Mutating an antibody Fv against a bacterial acyltransferase

The starting design was an antibody Fv whose heavy and light chains both rested on a patch of loops and strands in a bacterial acyltransferase.

Target sequence: MPPNPYNAHARITGEPVIGEGTWIGAFTVLDGGGGLLRIGDGCDIAAGAQIYTHSSMRRCVSGRAYGAVDREAVSIGNHVFVGPHVTIMPGVSVGDSAAILAGSVVTRDVAARSLVAGVPARPIGHLDIDGAEVRVVYHRAEQDPGTAV

Starting design: VH: EVQLQESGPSLVKPSQTLSLTCSVTGDSITDGLRSWIRKFPGNKLEYMGYIYPDDEILYHPSLKSRISITRDTSKNQYYLQLNSVTTEDTATYYCASKNGAVWGAGTTVTVSS VL: DIVLTQSPATLSVTPGDSVSLSCRASQSVKFAVHWYQQKSHESPRLLIKYVDLLESGIPSRFSGSGSGTDFTLSINSVETEDFGMYFCQQARRGSLTFGGGTKLEIK

This is the structural model for those sequences.
């Protein structure tokens, strides 16, 4: 097992690049051993979040007639909030200052300063950031935002 | 400090098997991706194959029928075997780790009669 | 397979010049491009990882940029120790590939 200078209950595999000031919660999975994983500076990776860079789905469901494990790199930008129990699938890129709300399953790229939620995750708004002031601007249909964290 | 050292023959005859060893110090060969790479006399680089931490091995498609990559974790070594070599396999062979940050010094293998 | 095309094949410059080396991918590799230098009789040396992250110990005159299919290695004020071969490499998918290289030589 490679060294883990972060949370003792985080499972960090391979050799991911993790930026300065990034906080990593308990019971997380950071998969840098299946494919390449980059996480930027100042992120919060909240408890129970899981980031995957590989999948054995095709190998499994084909009875190993498809013999390979599929591998795709994942990039998380700077100052990204990854909420509790979020799942990020192989090949996803997350832009700077995006927020992914708790329990979401991210299967597609997330734009910078986007607020996303759901299974599969979809944009529900964006973030206006001015120094210490952060304003969440919801899409018209998302005016009751019980999922802000 | 991680160090890699290739060892093996410098001359192999056509149709024979090329066997190389990568000896690793300062790191475990199961911690990350480990690879074999060769440089042809025209300065072209080719990834020959990789061994992942989970033991899956991926070979370059053009080599798949005649290449084997294995490892011995107790010796902290991994190996390249290339069968049925031709003069087109003349190259400098490298082992590499740390996603390309650490390379061995390389070993030049000439295939000729 | 993803093909990386580097241009120019040879670049002749005078020390002190600033240069840019191009790497174009046949399909998107997003952020997963690395750059290597190889001088005569040496092993390749990682310069830049993930497009723009400078490897520890590499001088700041080296920088990288790009996304998707088009990537650039820049050297600001070339020094005499910078002459040699430069390779890009993609790492987005499991089948890792190198570009054909650019030779940087003294004019």
């Amino acid at each position: 097992m490679p060294p883990n200078p972060y949370n003792a209950h985080a499972r960090i595999t391979g050799e991911p690049v993790i930026g300065e000031g990034t906080w990593i919660g308990a019971f997380t999975v950071l998969d840098g051993g299946g494919g390449l994983l980059r996480i930027g500076d100042g992120c919060d990776i909240a408890a129970g979040a899981q980031i995957y860079t590989h999948s054995s789905m095709r190998r499994c469901v084909s009875g190993r007639a498809y013999g390979a494990v599929d591998r795709e790199a994942v990039s998380i930008g700077n100052h990204v909030f990854v909420g509790p129990h979020v799942t990020i699938m192989p090949g996803v890129s997350v832009g700077d200052s995006a927020a992914i709300l708790a329990g979401s399953v991210v299967t597609r790229d997330v734009a910078a300063r986007s607020l996303v939620a759901g299974v599969p995750a979809r944009p529900i708004g964006h973030l206006d950031i001015d120094g210490a002031e952060v304003r969440v601007v919801y899409h018209r249909a998302e005016q009751d935002p019980g999922t802000a964290v | 400090e991680v160090q890699l050292q290739e060892s093996g023959p410098s001359l192999v005859k056509p149709s024979q098997t090329l066997s190389l060893t990568c000896s690793v110090t300062g790191d475990s060969i199961t911690d990350g991706l480990r690879s074999w790479i060769r440089k042809f006399p025209g300065n072209k680089l080719e990834y020959m194959g990789y061994i992942y931490p989970d033991d899956e091995i991926l070979y370059h498609p053009s080599l798949k029928s005649r290449i084997s990559i294995t490892r011995d974790t107790s010796k902290n070594q991994y190996y390249l075997q290339l069968n049925s070599v031709t003069t087109e396999d003349t190259a400098t062979y490298y082992c590499a780790s740390k996603n390309g940050a650490v390379w061995g010094a390389g070993t030049t293998v000439t295939v000729s009669s | 397979d993803i093909v990386l095309t580097q241009s120019p094949a040879t670049l002749s410059v005078t020390p002190g010049d600033s240069v840019s080396l191009s790497c174009r991918a046949s399909q998107s590799v997003k952020f997963a491009v690395h750059w290597y230098q190889q001088k005569s009789h040496e092993s390749p040396r990682l310069l830049i990882k993930y497009v723009d992250l400078l490897e520890s110990g590499i001088p700041s005159r080296f920088s990288g940029s790009g996304s998707g299919t088009d990537f650039t290695l820049s050297i600001n004020s070339v020094e005499t120790e910078d002459f040699g071969m430069y390779f890009c490499q993609q790492a987005r998918r499991g089948s890792l590939t190198f570009g054909g290289g650019t030779k940087l030589e003294i004019k």

The structures and every effect on binding described here were computed by a predictive model, not measured. Binder residues carry H: for the heavy chain or L: for the light chain, and unprefixed residues belong to the target. Numbering is sequential along each chain and follows no antibody scheme.

On the heavy side, H:K98 formed a salt bridge with E15 and H:E56 formed one with R71, against which H:Y52 also lay. On the light side, L:K30 paired with D109, and L:R92 and L:R93 with E72. The hydrophobic L36 was surrounded by H:N99, L:H34, L:Y50 and L:A91. Each trial was built on and compared with the baseline, meaning the best design so far.

Trial 1 made L:K30L in CDR-L1, where the lysine paired with D109 and hydrogen-bonded to the G91 backbone. Predicted affinity decreased sharply, and the Fv could not be placed reliably. Leucine can supply neither the charge nor the hydrogen bond, which probably cost the design a polar anchor.

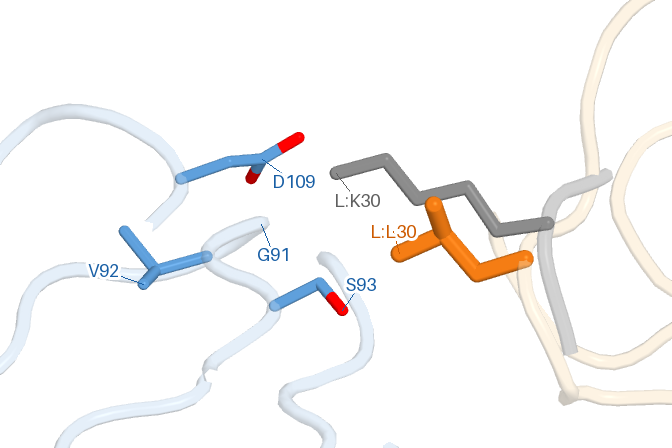
L:K30L near G91, V92, S93 and D109, with the old side chain gray, the new one orange and target residues blue. In every panel, a dashed line is a polar contact in that particular model; the text follows the consensus of the predictions, so the two can differ.

Trial 2 introduced L:G94L at a CDR-L3 glycine that only grazed R71. The result was a far poorer predicted binder with no dependable bound structure. A long, branched side chain may have been too much for this part of the loop to accommodate.

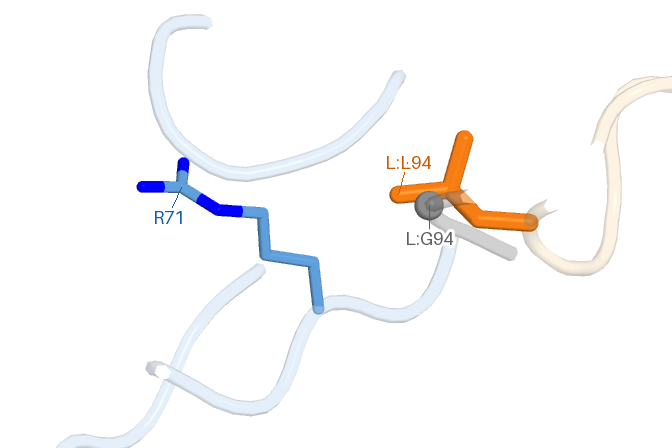
L:G94L beside target R71.

In trial 3, H:E56L replaced the CDR-H2 glutamate that lay against V69 and paired with R71. The predicted effect was strongly negative, and the binding arrangement became uncertain. Leucine could in principle still contact a valine, so the lost carboxylate was the likelier cause.

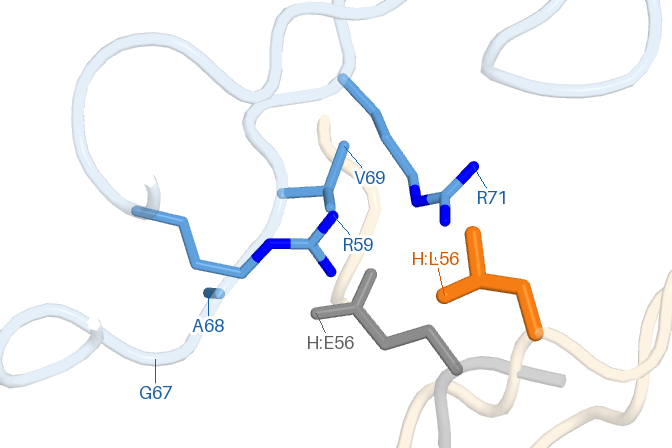
H:E56L with target R59, G67, A68, V69 and R71.

Trial 4 tested H:K98R in CDR-H3, where the lysine leaned on E15 and formed a salt bridge with it. Predicted affinity was essentially unchanged, and the baseline stayed. Arginine preserved both contacts and added a hydrogen bond from its backbone to E15, suggesting that either positive residue could serve.

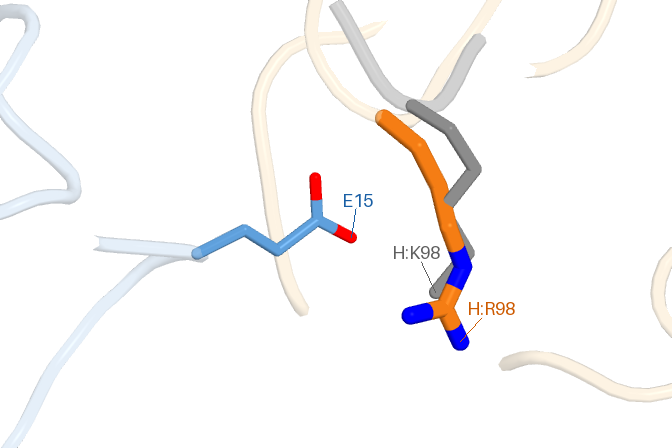
H:K98R beside target E15.

Trial 5 combined L:Y50R/L:R92Y. The CDR-L2 tyrosine had covered V17, L36 and R38, while the CDR-L3 arginine had paired with E72 and shared a backbone hydrogen bond with A73. Predicted affinity decreased steeply, leaving no trustworthy model of the complex. Putting a positive charge beside R38 and two hydrophobic residues was a plausible problem, but neither mutation was tested alone.

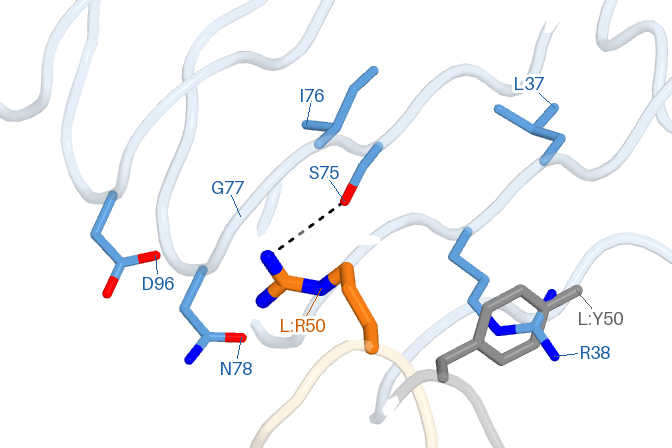
L:Y50R with target residues including L37, R38 and S75.

Trial 6 made L:F31N in CDR-L1, removing a ring that rested across A73, V74 and S75. The predicted effect was neutral, and the mutation was not kept. Asparagine hydrogen-bonded to S75, so a polar contact apparently made up for the lost packing.

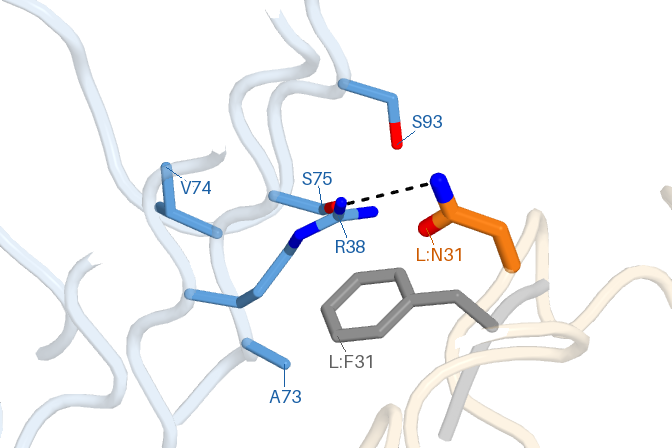
L:F31N among target R38, A73, V74, S75 and S93.

Trial 7 paired H:D31K/L:R92Q. The CDR-H1 aspartate had lightly brushed M1, P2, G14 and E15, and the arginine had held E72 and the A73 backbone. Predicted affinity increased, and this design became the baseline. H:K31 lay against E15 and made a backbone hydrogen bond with G14. L:Q92 gave up the salt bridge but kept the backbone link to A73 and added a side-chain hydrogen bond to that backbone. Elsewhere, L:F31 gained contact with S93, and H:K98 stopped packing against E15. Both the charge reversal near E15 and the new hydrogen bond could have helped, though their shares could not be separated.

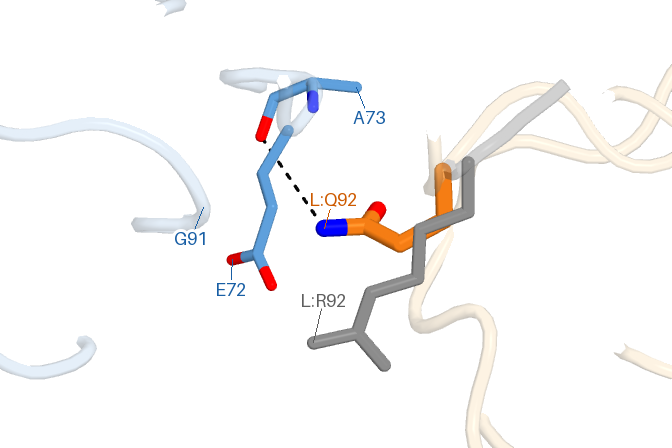
L:R92Q with target E72, A73 and G91.

Trial 8 applied L:Q92E to the glutamine that now bonded to A73. This was a poorer predicted binder, so glutamine stayed. The link between backbones survived but the side-chain bond vanished, and L:F31 shifted from S93 to A73, V74 and S75. Although similar in shape, glutamate lacks the amide hydrogen-bond donor and brings negative charge near E72, which likely explained the loss.

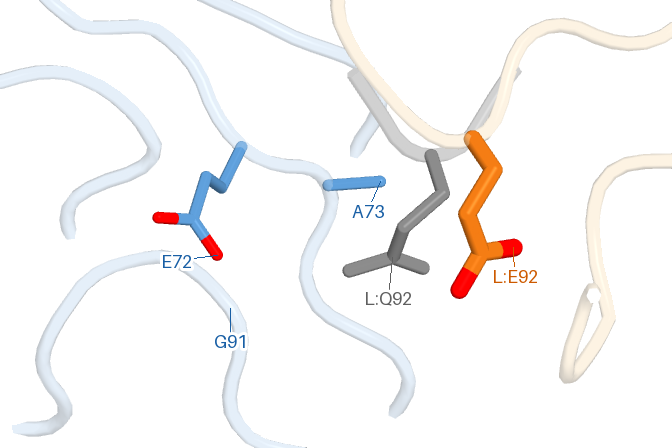
L:Q92E with target E72, A73 and G91.

Trial 9 tested H:E56K/L:A32V. In this baseline the glutamate bridged to both R59 and R71 and touched V69, while the CDR-L1 alanine scarcely reached A73. The predicted effect was negative. H:K56 sat near the like charge of R59, L:V32 contacted L36, and L:Q92 lost its side-chain bond to A73. Together with trial 3, this suggested a need for an acid at H:56, although the valine may also have contributed.

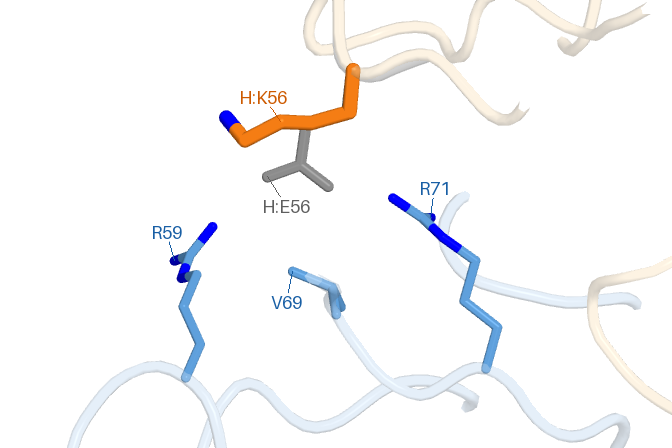
H:E56K near target R59, V69 and R71.

In trial 10, L:A91G removed a CDR-L3 methyl group that pressed on L36. The design was a better predicted binder and became the baseline. Glycine made only faint contact with L36 and A73, so the contacts did not explain the gain. Extra room or backbone freedom may have let the loop settle.

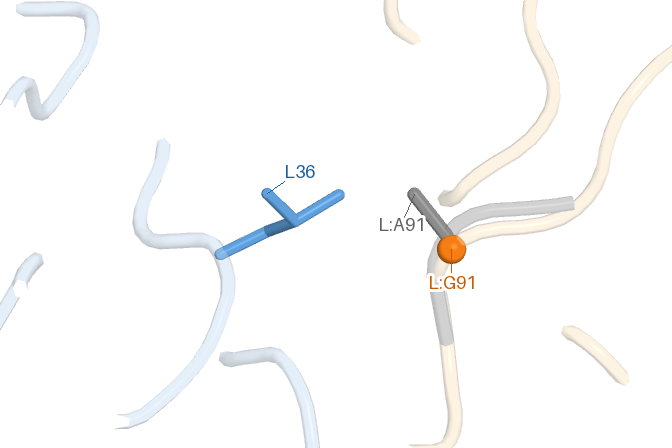
L:A91G beside target L36.

Trial 11 introduced H:Y52W/L:H34L. The CDR-H2 tyrosine lay against G34 and R71, and the CDR-L1 histidine by now only skimmed L36. Predicted affinity decreased. Tryptophan spread over G33, G34, G35 and R71, leucine found no lasting target contact, and L:F31 moved off S93. Either mutation could have been responsible, but a broader aromatic footprint did not ensure a gain.

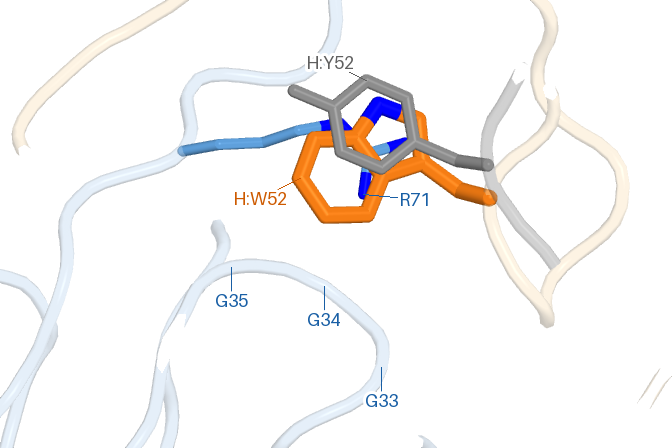
H:Y52W with target G33, G34, G35 and R71.

Trial 12 made H:R34K at a CDR-H1 arginine that now formed a salt bridge with E15. Predicted affinity held steady, and arginine was retained. The new lysine made no consistent target contact, but H:K98 picked up a salt bridge with E15, apparently standing in for it.

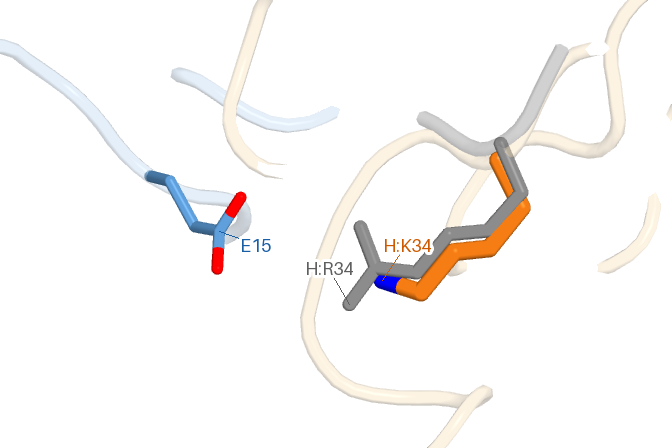
H:R34K near target E15.

Trial 13 combined H:R34K/H:K98G, changing both the arginine paired with E15 and the lysine resting against it. The predicted effect was negative. H:K34 had no stable target contact, H:G98 hardly reached E15, and H:N99 lost its hydrogen bond to the E15 backbone. Since H:R34K alone had been neutral, the comparison pointed to H:K98G, which probably removed the substitute partner for E15.

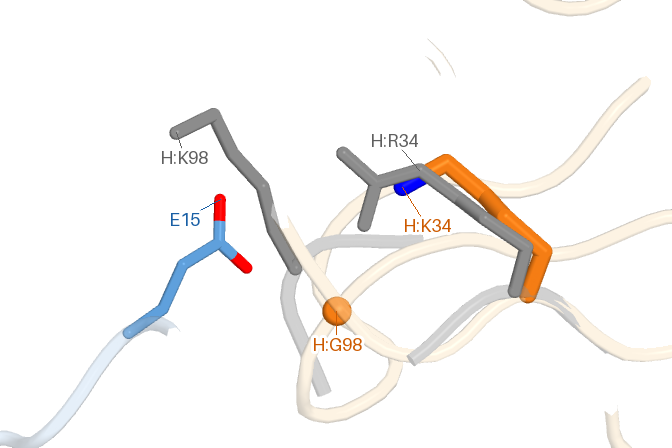
H:R34K/H:K98G around target E15.

Trial 14 tested L:G94P, at a glycine that in this baseline shared a backbone hydrogen bond with R71. Predicted affinity increased, and the mutation joined the baseline. Proline nestled against R71 in place of that bond, and L:Y50 regained contact with L36. Unlike the leucine tried on the starting design, proline is compact and restricts the backbone, so it may have steadied the loop without crowding it.

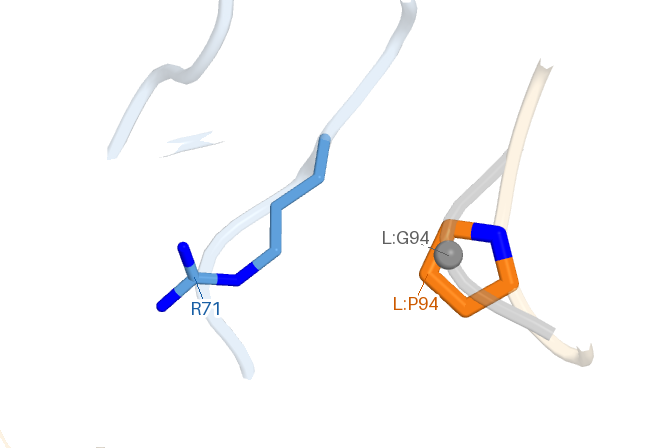
L:G94P beside target R71.

Trial 15 made L:Y50T/L:L53Y in CDR-L2, where the tyrosine covered V17, L36 and R38 and the leucine touched R38. This was a comparable predicted binder and was not adopted. L:T50 contacted L36 and R38 and hydrogen-bonded to the latter, while L:Y53 took over V17. The pair seemed to cover the same surface by a different division of labor.

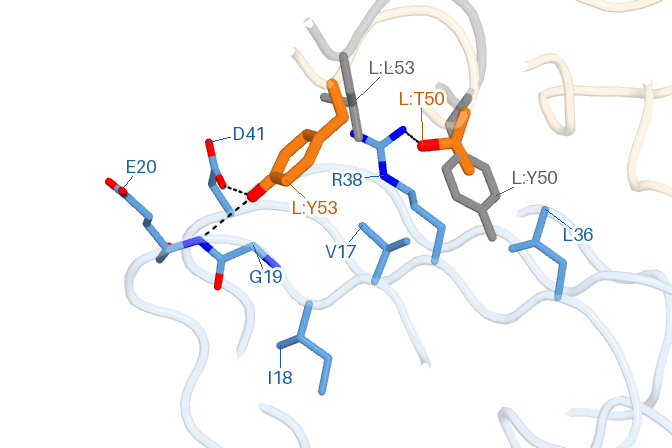
L:Y50T/L:L53Y with target residues including V17, L36 and R38.

Trial 16 repeated H:K98R, with the lysine now only just reaching E15. Predicted affinity again showed little change, and lysine stayed. Arginine was equally peripheral, perhaps because H:R34 already supplied the salt bridge.

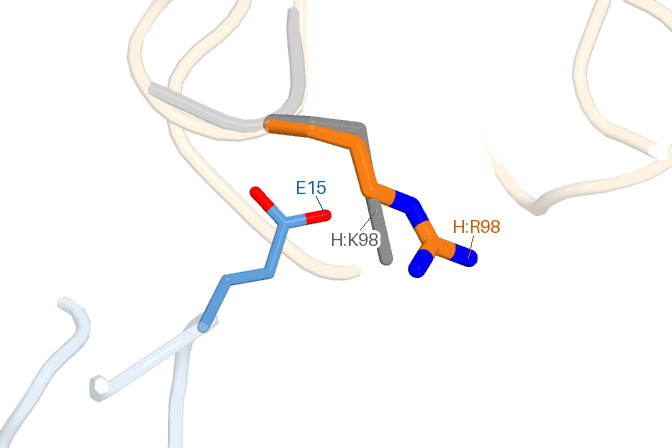
H:K98R near target E15.

Trial 17 introduced H:L33F/L:L96F. The CDR-H1 leucine brushed E15, and the CDR-L3 leucine had no regular target contact. The predicted effect was neutral, leaving the baseline in place. H:F33 settled against L36 and L:F96 grazed it, while H:K31 gained a backbone bond with G14. Packing of H:Y52 with G34 and H:E56 with R71 was lost, as was the H:N99 bond to E15, so gains and losses may have cancelled.

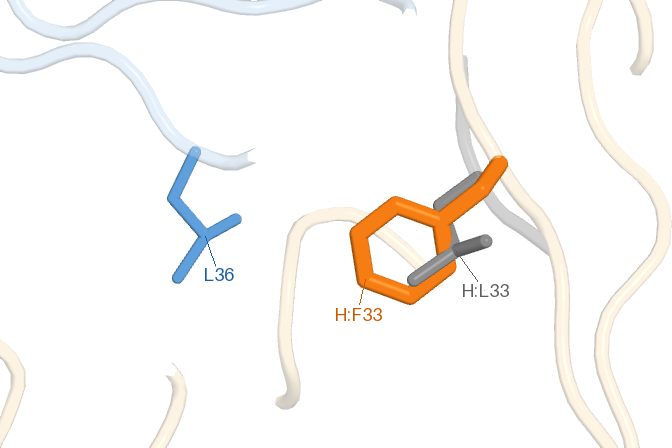
H:L33F beside target L36.

The best design overall came from trial 14 and carried H:D31K/L:A91G/L:R92Q/L:G94P. It was a far better predicted binder than the starting design, with a confidently modelled interface.

Final design: VH: EVQLQESGPSLVKPSQTLSLTCSVTGDSITKGLRSWIRKFPGNKLEYMGYIYPDDEILYHPSLKSRISITRDTSKNQYYLQLNSVTTEDTATYYCASKNGAVWGAGTTVTVSS VL: DIVLTQSPATLSVTPGDSVSLSCRASQSVKFAVHWYQQKSHESPRLLIKYVDLLESGIPSRFSGSGSGTDFTLSINSVETEDFGMYFCQQGQRPSLTFGGGTKLEIK

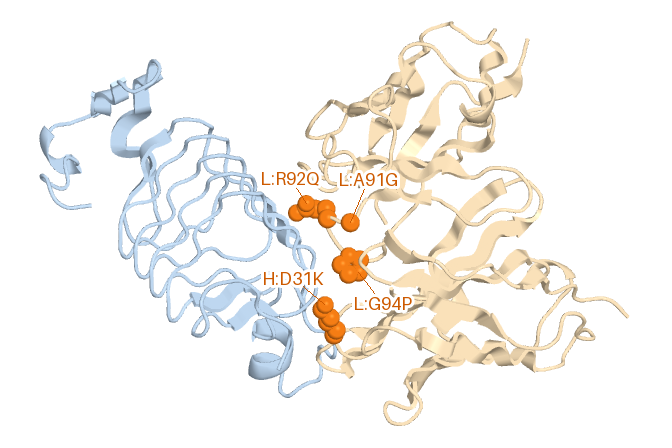
The whole final complex, with the target pale blue, the binder pale orange and the side chains that differ from the start as orange spheres.

Taken together, the predictions favored complementary charges around a hydrophobic patch. They preferred an acid at H:56 facing R71, which H:D54 also engaged, and a lysine at L:30 for D109 and the G91 backbone. The best design placed H:K31 and H:R34 at E15, with H:K98 as an apparent reserve, and L:R93 at E72. L:Y50, L:L53, L:K49 and H:N99 together covered V17, L36 and R38, while H:Y52 and H:P53 lay on the glycine-rich loop. In CDR-L3, the favored residues were glycine at L:91, a neutral hydrogen-bond donor at L:92 and proline at L:94. Position L:31 accepted either phenylalanine or asparagine.

The predictions disfavored swapping the charged anchors for leucine, placing an acid at L:92 or a bulky leucine at L:94, and taking away both of the salt-bridge partners available to E15. Designs that set a new positive charge against a target arginine also fared worse, and those with larger rings at H:52 or H:33 brought no gain, although these mutations were only tested in pairs.